How does a small protein hold a surface that is mostly charged and polar? The site here, on a DUF559 domain-containing protein from Eubacteriales, is largely helical and rich in arginine, with a few aromatic and acidic side chains mixed in. Water already suits most of these groups, so a binder has to offer them something better.

The target sequence: MPLPYNREKTIFARKLRNNATKQENHLWYDFLRTYPIKFERQKVIGEYIADFYSYSAHLVIELDGSQHYTDENIKYDSMRTKMIEKYDLDVVRFSNNDVDKSFEGVCKRIDLVVKQKIKQYKN

The starting binder, a 75-residue miniprotein: DEEKLKEAEELVKQLKEKFGDNISVNLYESVRAAKDPNNPKKYILDYENDDGEYIDKIMTIEEAIEFLKKKLAEQ

All structures here are modelled, and every verdict on binding is a prediction drawn from them, with nothing measured. Each candidate is compared with the working design, the best so far. Residues belong to the binder unless marked as the target's.

## Candidate 1: S24I + R32A + K57Q

Problem: What happens with isoleucine in the first strand, alanine in the second helix and glutamine in the third strand?

Solution: The candidate is a poorer predicted binder. I24 lies against target R14 and R17 but cannot make serine's hydrogen bond to the latter. A32 gives up arginine's hydrogen bond to the backbone of target D30 and its salt bridge to target E104. Position 57 was only marginally involved, so the lost polar contacts are a plausible cause.

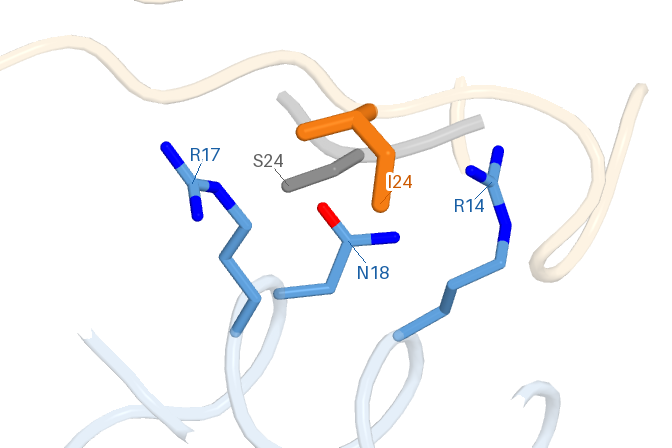
S24I near target R14, R17 and N18, with the old side chain gray, the new one orange and target residues blue. Here and below, any dashes link polar atoms that lie close in one sampled model; only those that persist from model to model count as bonds in the text.

## Candidate 2: D21G + N22T + K57H

Problem: Do the side chains matter in the loop before the first strand, and at position 57?

Solution: These replacements are predicted to be tolerated, with no real change, and are not kept. G21 loses aspartate's contact with target I11 and K15, but both G21 and T22 hydrogen-bond to target R14 through their backbones, which needs no particular side chain. H57 stays peripheral.

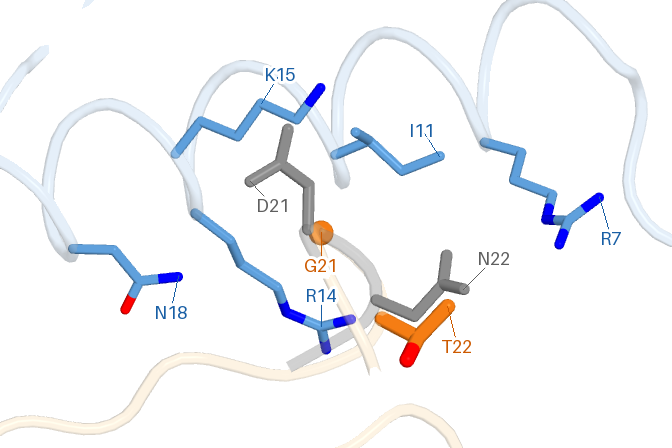
D21G + N22T beside target R7, I11, R14, K15 and N18.

## Candidate 3: S24F + R32I

Problem: How do an aromatic ring in the first strand and isoleucine in the second helix fare?

Solution: The pair is a predicted gain and becomes the working design. F24 rests against target R17 and N18, while I32 exchanges arginine's polar bonds for packing against target D30. Backbone hydrogen bonds from N22 and N49 to target R14 also disappear. A flat ring can cover the flat ends of arginine and asparagine, which may outweigh those losses, though neither replacement is tested alone.

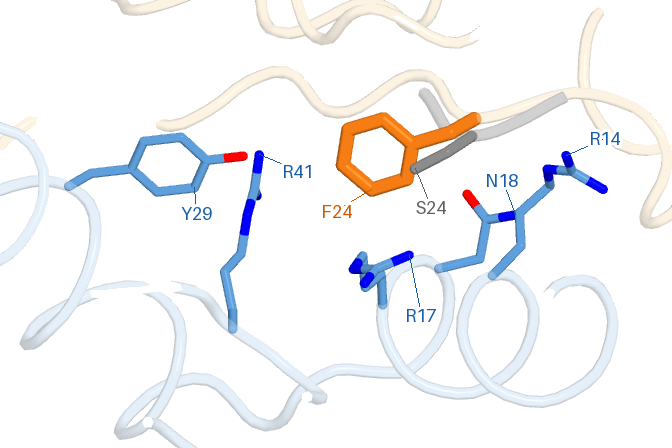
S24F among target R14, R17, N18, Y29 and R41.

## Candidate 4: Y54K + D56R

Problem: What do two positive charges do in the third strand?

Solution: They bring a large predicted loss, with no reliable bound structure. In the working design, Y54 hydrogen-bonds to target R17 and D56 forms a salt bridge with target R33. Both replacements put positive charge near arginine, so repulsion is a likely explanation.

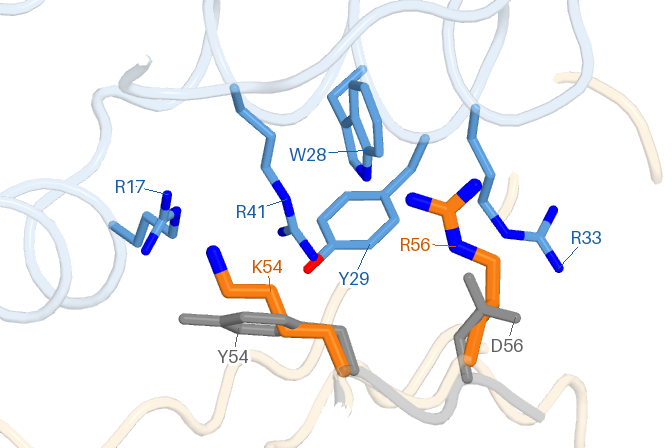
Y54K + D56R laid onto the earlier pose, with target R17, W28, Y29, R33 and R41.

## Candidate 5: N22E + I32N + I44Q

Problem: Can the loop take a glutamate while two isoleucines, in the second helix and second strand, become amides?

Solution: The combination is predicted to be severely damaging, and the model cannot place it confidently. N22 only grazed target R14, but I32 sat against target D30 and I44 against target Y29. Amides favor water and may serve these packing roles poorly.

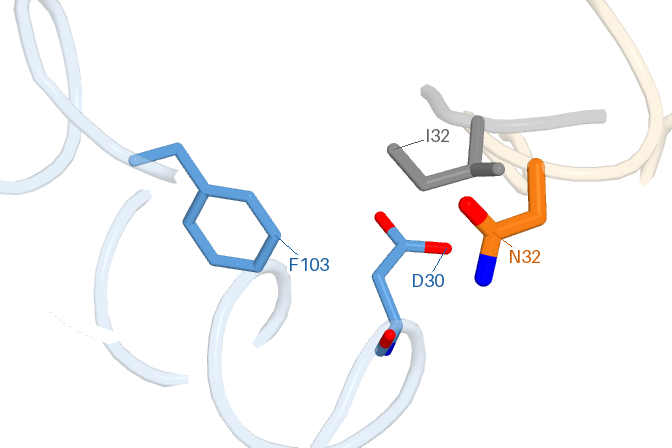
I32N laid onto the earlier pose, near target D30 and F103.

## Candidate 6: Y28I + I32V + E48A

Problem: What follows from smaller aliphatic side chains in the first strand, second helix and second strand?

Solution: This is a far poorer predicted binder, without a trustworthy pose. Y28 had nestled among target N25, H26, Y29 and D30, hydrogen-bonding to the histidine and aspartate. Isoleucine has neither its ring nor its hydroxyl. A48 cannot keep the salt bridge to target R14, and V32 offers less bulk, so the blame may be shared.

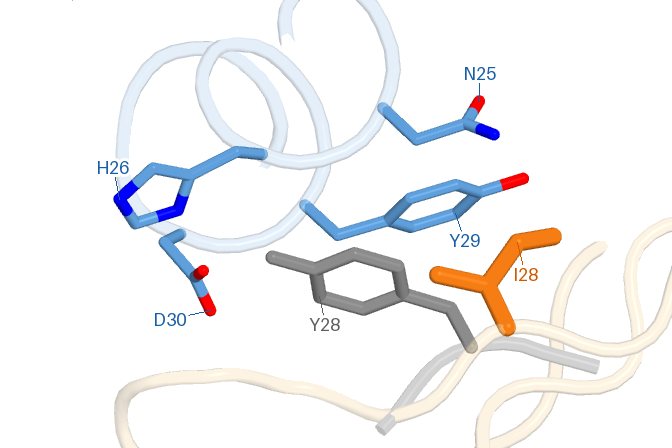
Y28I beside target N25, H26, Y29 and D30.

## Candidate 7: I23L + N26E + V31T

Problem: How do leucine and glutamate in the first strand combine with threonine in the second helix?

Solution: The result is a large predicted loss. L23 keeps the backbone bond to target N18, and T31 trades contact with target H26 for an added hydrogen bond to target D30. E26 still touches target Y29 but loses asparagine's hydrogen bonds to it and to target N25. That may be the main cost, since a carboxylate cannot donate hydrogen bonds as an amide does.

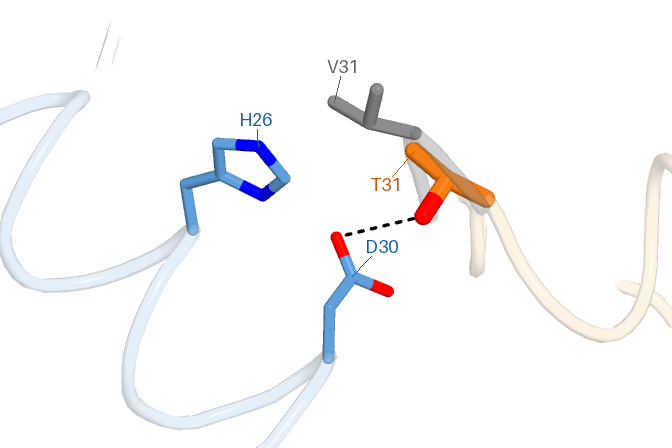
V31T next to target H26 and D30.

## Candidate 8: Y54F + I58M

Problem: What happens when the third strand loses a hydroxyl and gains a methionine?

Solution: Predicted binding is essentially unchanged, and the working design stays. F54 loses tyrosine's hydrogen bond and packing with target R17, while M58, like isoleucine, only brushes target R33. The tyrosine's contacts appear dispensable.

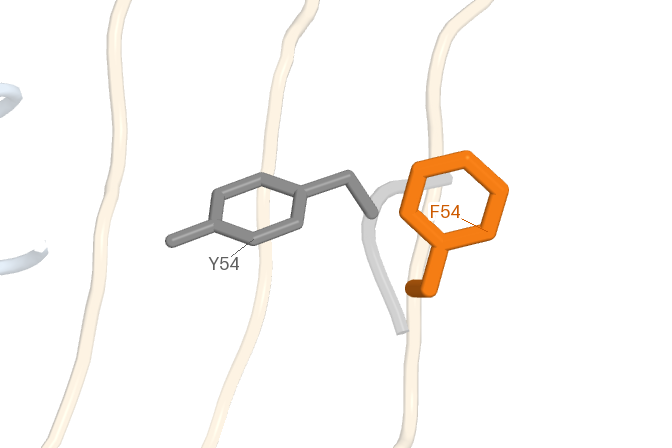
Y54F, with the old binder laid onto the new pose and no target residue close enough to draw.

## Candidate 9: I23V + Y54E

Problem: What about valine in the first strand and an acid in the third?

Solution: Both together are predicted to be tolerated, with no gain to carry forward. V23 preserves the backbone bond to target N18, and E54 forms salt bridges with target R17 and R41. The charges match, but the cost of stripping water from them may cancel the benefit.

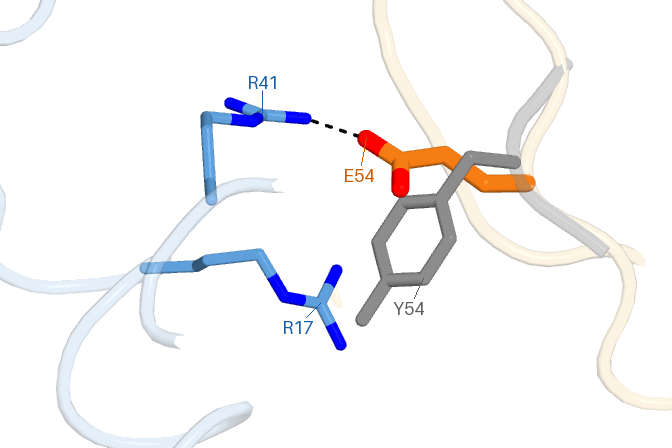
Y54E with target R17 and R41.

## Candidate 10: Y28L + Y54R + D56E

Problem: Can leucine and arginine stand in for two strand tyrosines, alongside a longer acid at 56?

Solution: The predicted loss is large, and no dependable complex emerges. L28 cannot reproduce tyrosine's hydrogen bonds to target H26 and D30, and R54 puts positive charge near target R17. E56 keeps the charge that paired with target R33 but changes its reach. The first two echo candidates 6 and 4, though neither is isolated.

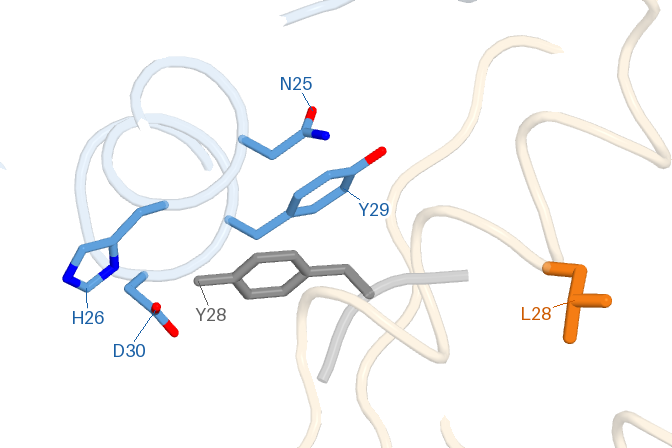
Y28L laid onto the earlier pose, with target N25, H26, Y29 and D30.

## Candidate 11: I32N + D46K

Problem: What does a charge reversal in the second strand do, together with asparagine in the second helix?

Solution: It is predicted to be highly damaging, leaving the pose uncertain. D46 had hydrogen-bonded to target Y29 and paired with target R41, which lysine would probably repel. I32N, also present in candidate 5, removes the nonpolar side chain beside target D30 and may contribute.

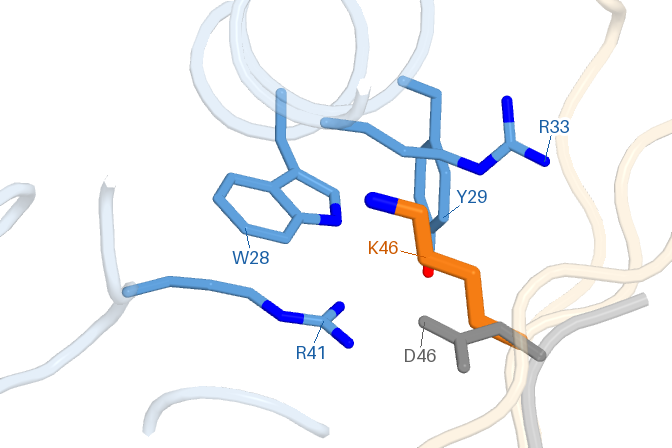
D46K laid onto the earlier pose, near target W28, Y29, R33 and R41.

## Candidate 12: D1S + V31N

Problem: How do serine at the chain's start and asparagine in the second helix fare?

Solution: They give a better predicted binder, which becomes the working design. Position 1 makes no lasting contact either way, and N31 loses valine's contacts with target H26 and D30. Elsewhere, F24 reaches target R41, N26 settles against target Y29, and N22 regains its backbone bond to target R14. The replaced residues' own contacts do not explain the gain.

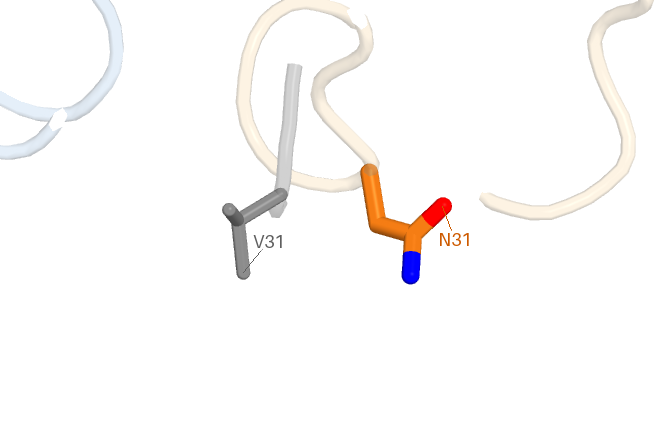
V31N, with the old binder laid onto the new pose and no target residue within drawing range.

## Candidate 13: D46F + E48R

Problem: Can the second strand exchange two acids for a ring and a base?

Solution: A large predicted loss follows, with no credible docking. F46 cannot maintain aspartate's bonds to target Y29 and R41. R48 would face target R14 and R17, both salt-bridge partners of the glutamate it replaces. This strand seems to need negative charge.

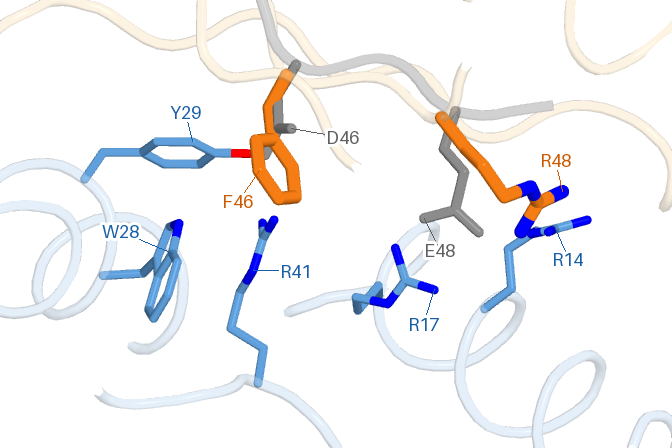
D46F + E48R laid onto the earlier pose, with target R14, R17, W28, Y29 and R41.

## Candidate 14: D21H + F24M + D50M

Problem: What happens when two loop aspartates and the first strand's phenylalanine are replaced?

Solution: The candidate is a much poorer predicted binder. F24 had spanned target R14, R17, N18 and R41, whereas flexible M24 touches only the first. M50 loses salt bridges to target R7 and R14, and H21 shifts from target R14 and K15 to target I11. Lost packing and lost charge pairing probably both count.

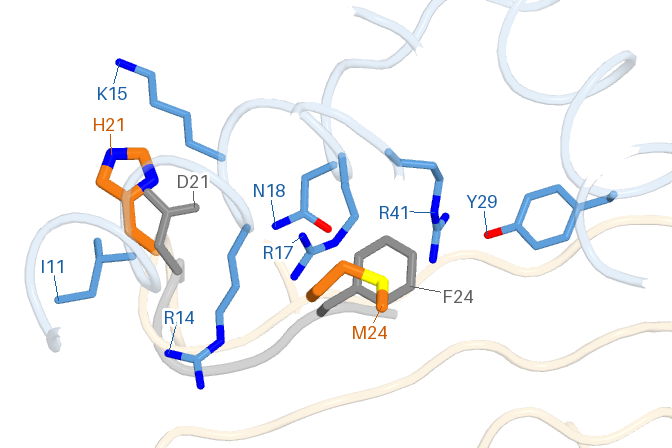
F24M + D21H among target I11, R14, K15, R17, N18, Y29 and R41.

## Candidate 15: K16R + E48D + I58Y

Problem: What comes of arginine in the first helix, a shorter acid in the second strand and tyrosine in the third?

Solution: The set is predicted to be advantageous and becomes the working design. D48 keeps the salt bridges to target R14 and R17. R16 loses lysine's hydrogen bond to the backbone of target N18, and Y58 remains on the fringe of target R33. Aspartate's lower flexibility might help, but the contacts show no clear cause.

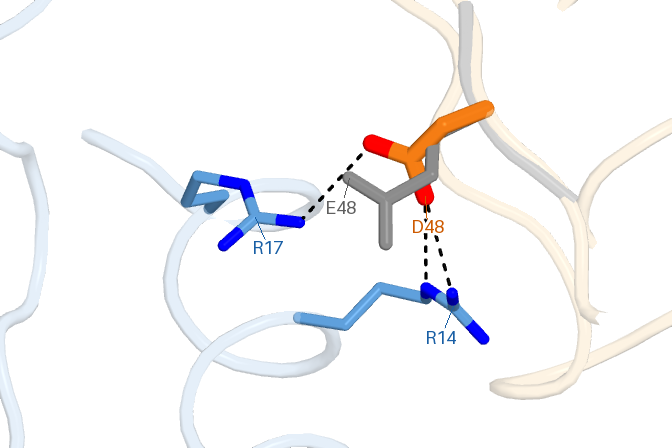
E48D with target R14 and R17.

## Candidate 16: F24L + I44V

Problem: Can smaller hydrophobic side chains serve in the first and second strands?

Solution: The predicted loss is large. V44 keeps isoleucine's contacts with target Y29 and R33, but L24 no longer reaches target N18 or R41. D48 also loses its salt bridge to target R17, and N26 its hydrogen bond to target N25. This suggests that the ring's shape matters beyond its hydrophobicity.

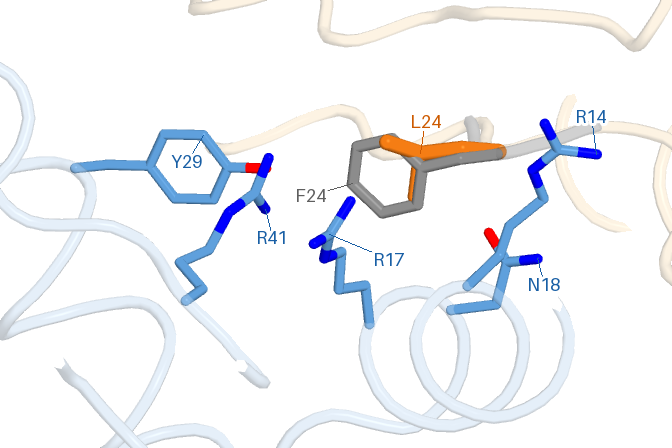
F24L among target R14, R17, N18, Y29 and R41.

## Candidate 17: N26F + Y58F

Problem: How does phenylalanine fare at position 26 in the first strand and 58 in the third?

Solution: This is a poorer predicted binder. F26 lies against target N25 and Y29 but cannot hydrogen-bond to them as asparagine did. I23 also loses its backbone bond to target N18, and F24 its contact with target R41. Position 58 stays peripheral, making the lost amide the likelier cause.

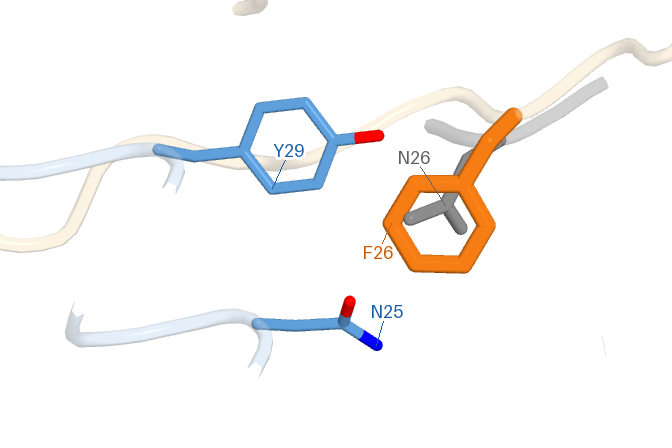
N26F beside target N25 and Y29.

## Candidate 18: R16N + F24V + V25Q

Problem: What follows from asparagine in the first helix, with valine and glutamine in the first strand?

Solution: The trio is predicted to be very damaging. The binder shifts, leaving N16 and V24 without stable contacts. Q25 hydrogen-bonds to target R17, but the backbone bonds from positions 23 and 25 to target N18 are gone. Losing the ring may have loosened the whole strand.

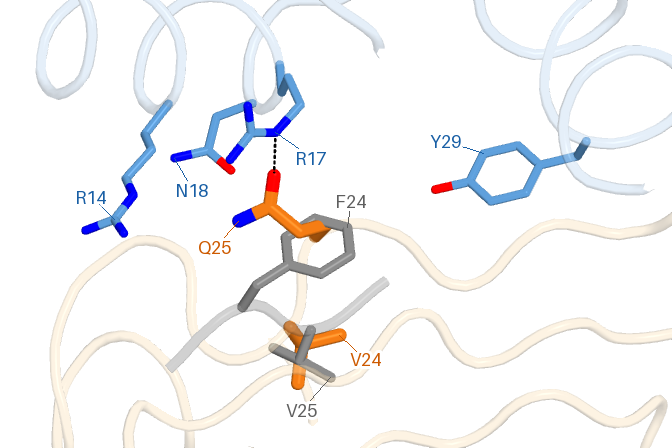
F24V + V25Q, with the old binder laid onto the new pose, near target R14, R17, N18 and Y29.

## What the target wants

The best design is candidate 15, a far better predicted binder than the start, with a confidently modelled interface. It carries D1S + K16R + S24F + V31N + R32I + E48D + I58Y.

Its sequence: SEEKLKEAEELVKQLREKFGDNIFVNLYESNIAAKDPNNPKKYILDYDNDDGEYIDKYMTIEEAIEFLKKKLAEQ

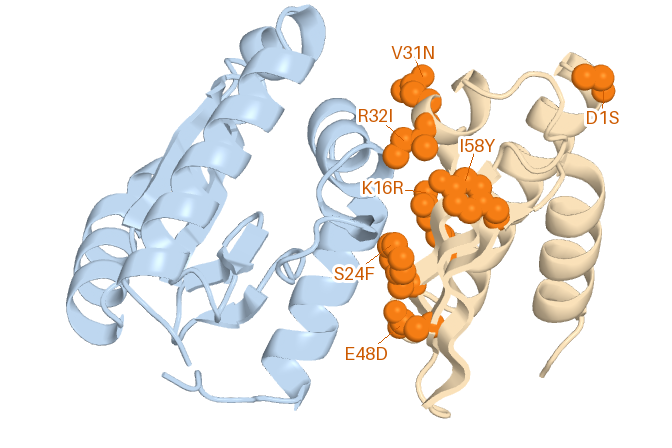
The final complex, with the target pale blue, the binder pale orange and side chains that differ from the start as orange spheres.

The predictions favor a first strand whose backbone, at 23 and 25, bonds to target N18. Along it they favor phenylalanine at 24 against target R14, R17, N18 and R41, an amide at 26 for target N25 and Y29, and tyrosine at 28 for target H26 and D30. I32 against target D30 and I44 against target Y29 and R33 add nonpolar packing. N31 also hydrogen-bonds to target D30 in the final model, though it did not when introduced.

Acids answer the target's arginines: D46 pairs with target R41, D48 with target R14 and R17, D50 with target R14, and D56 with target R33. Positions 21, 22, 57 and 58 look more forgiving, and 54 accepts phenylalanine or glutamate.

The predictions argue against positive charge at 46, 48, 54 or 56, aliphatic substitutes for the rings at 24 and 28, and losing the amide at 26 or the isoleucine at 32. Because replacements always came in groups, each of these preferences is an inference.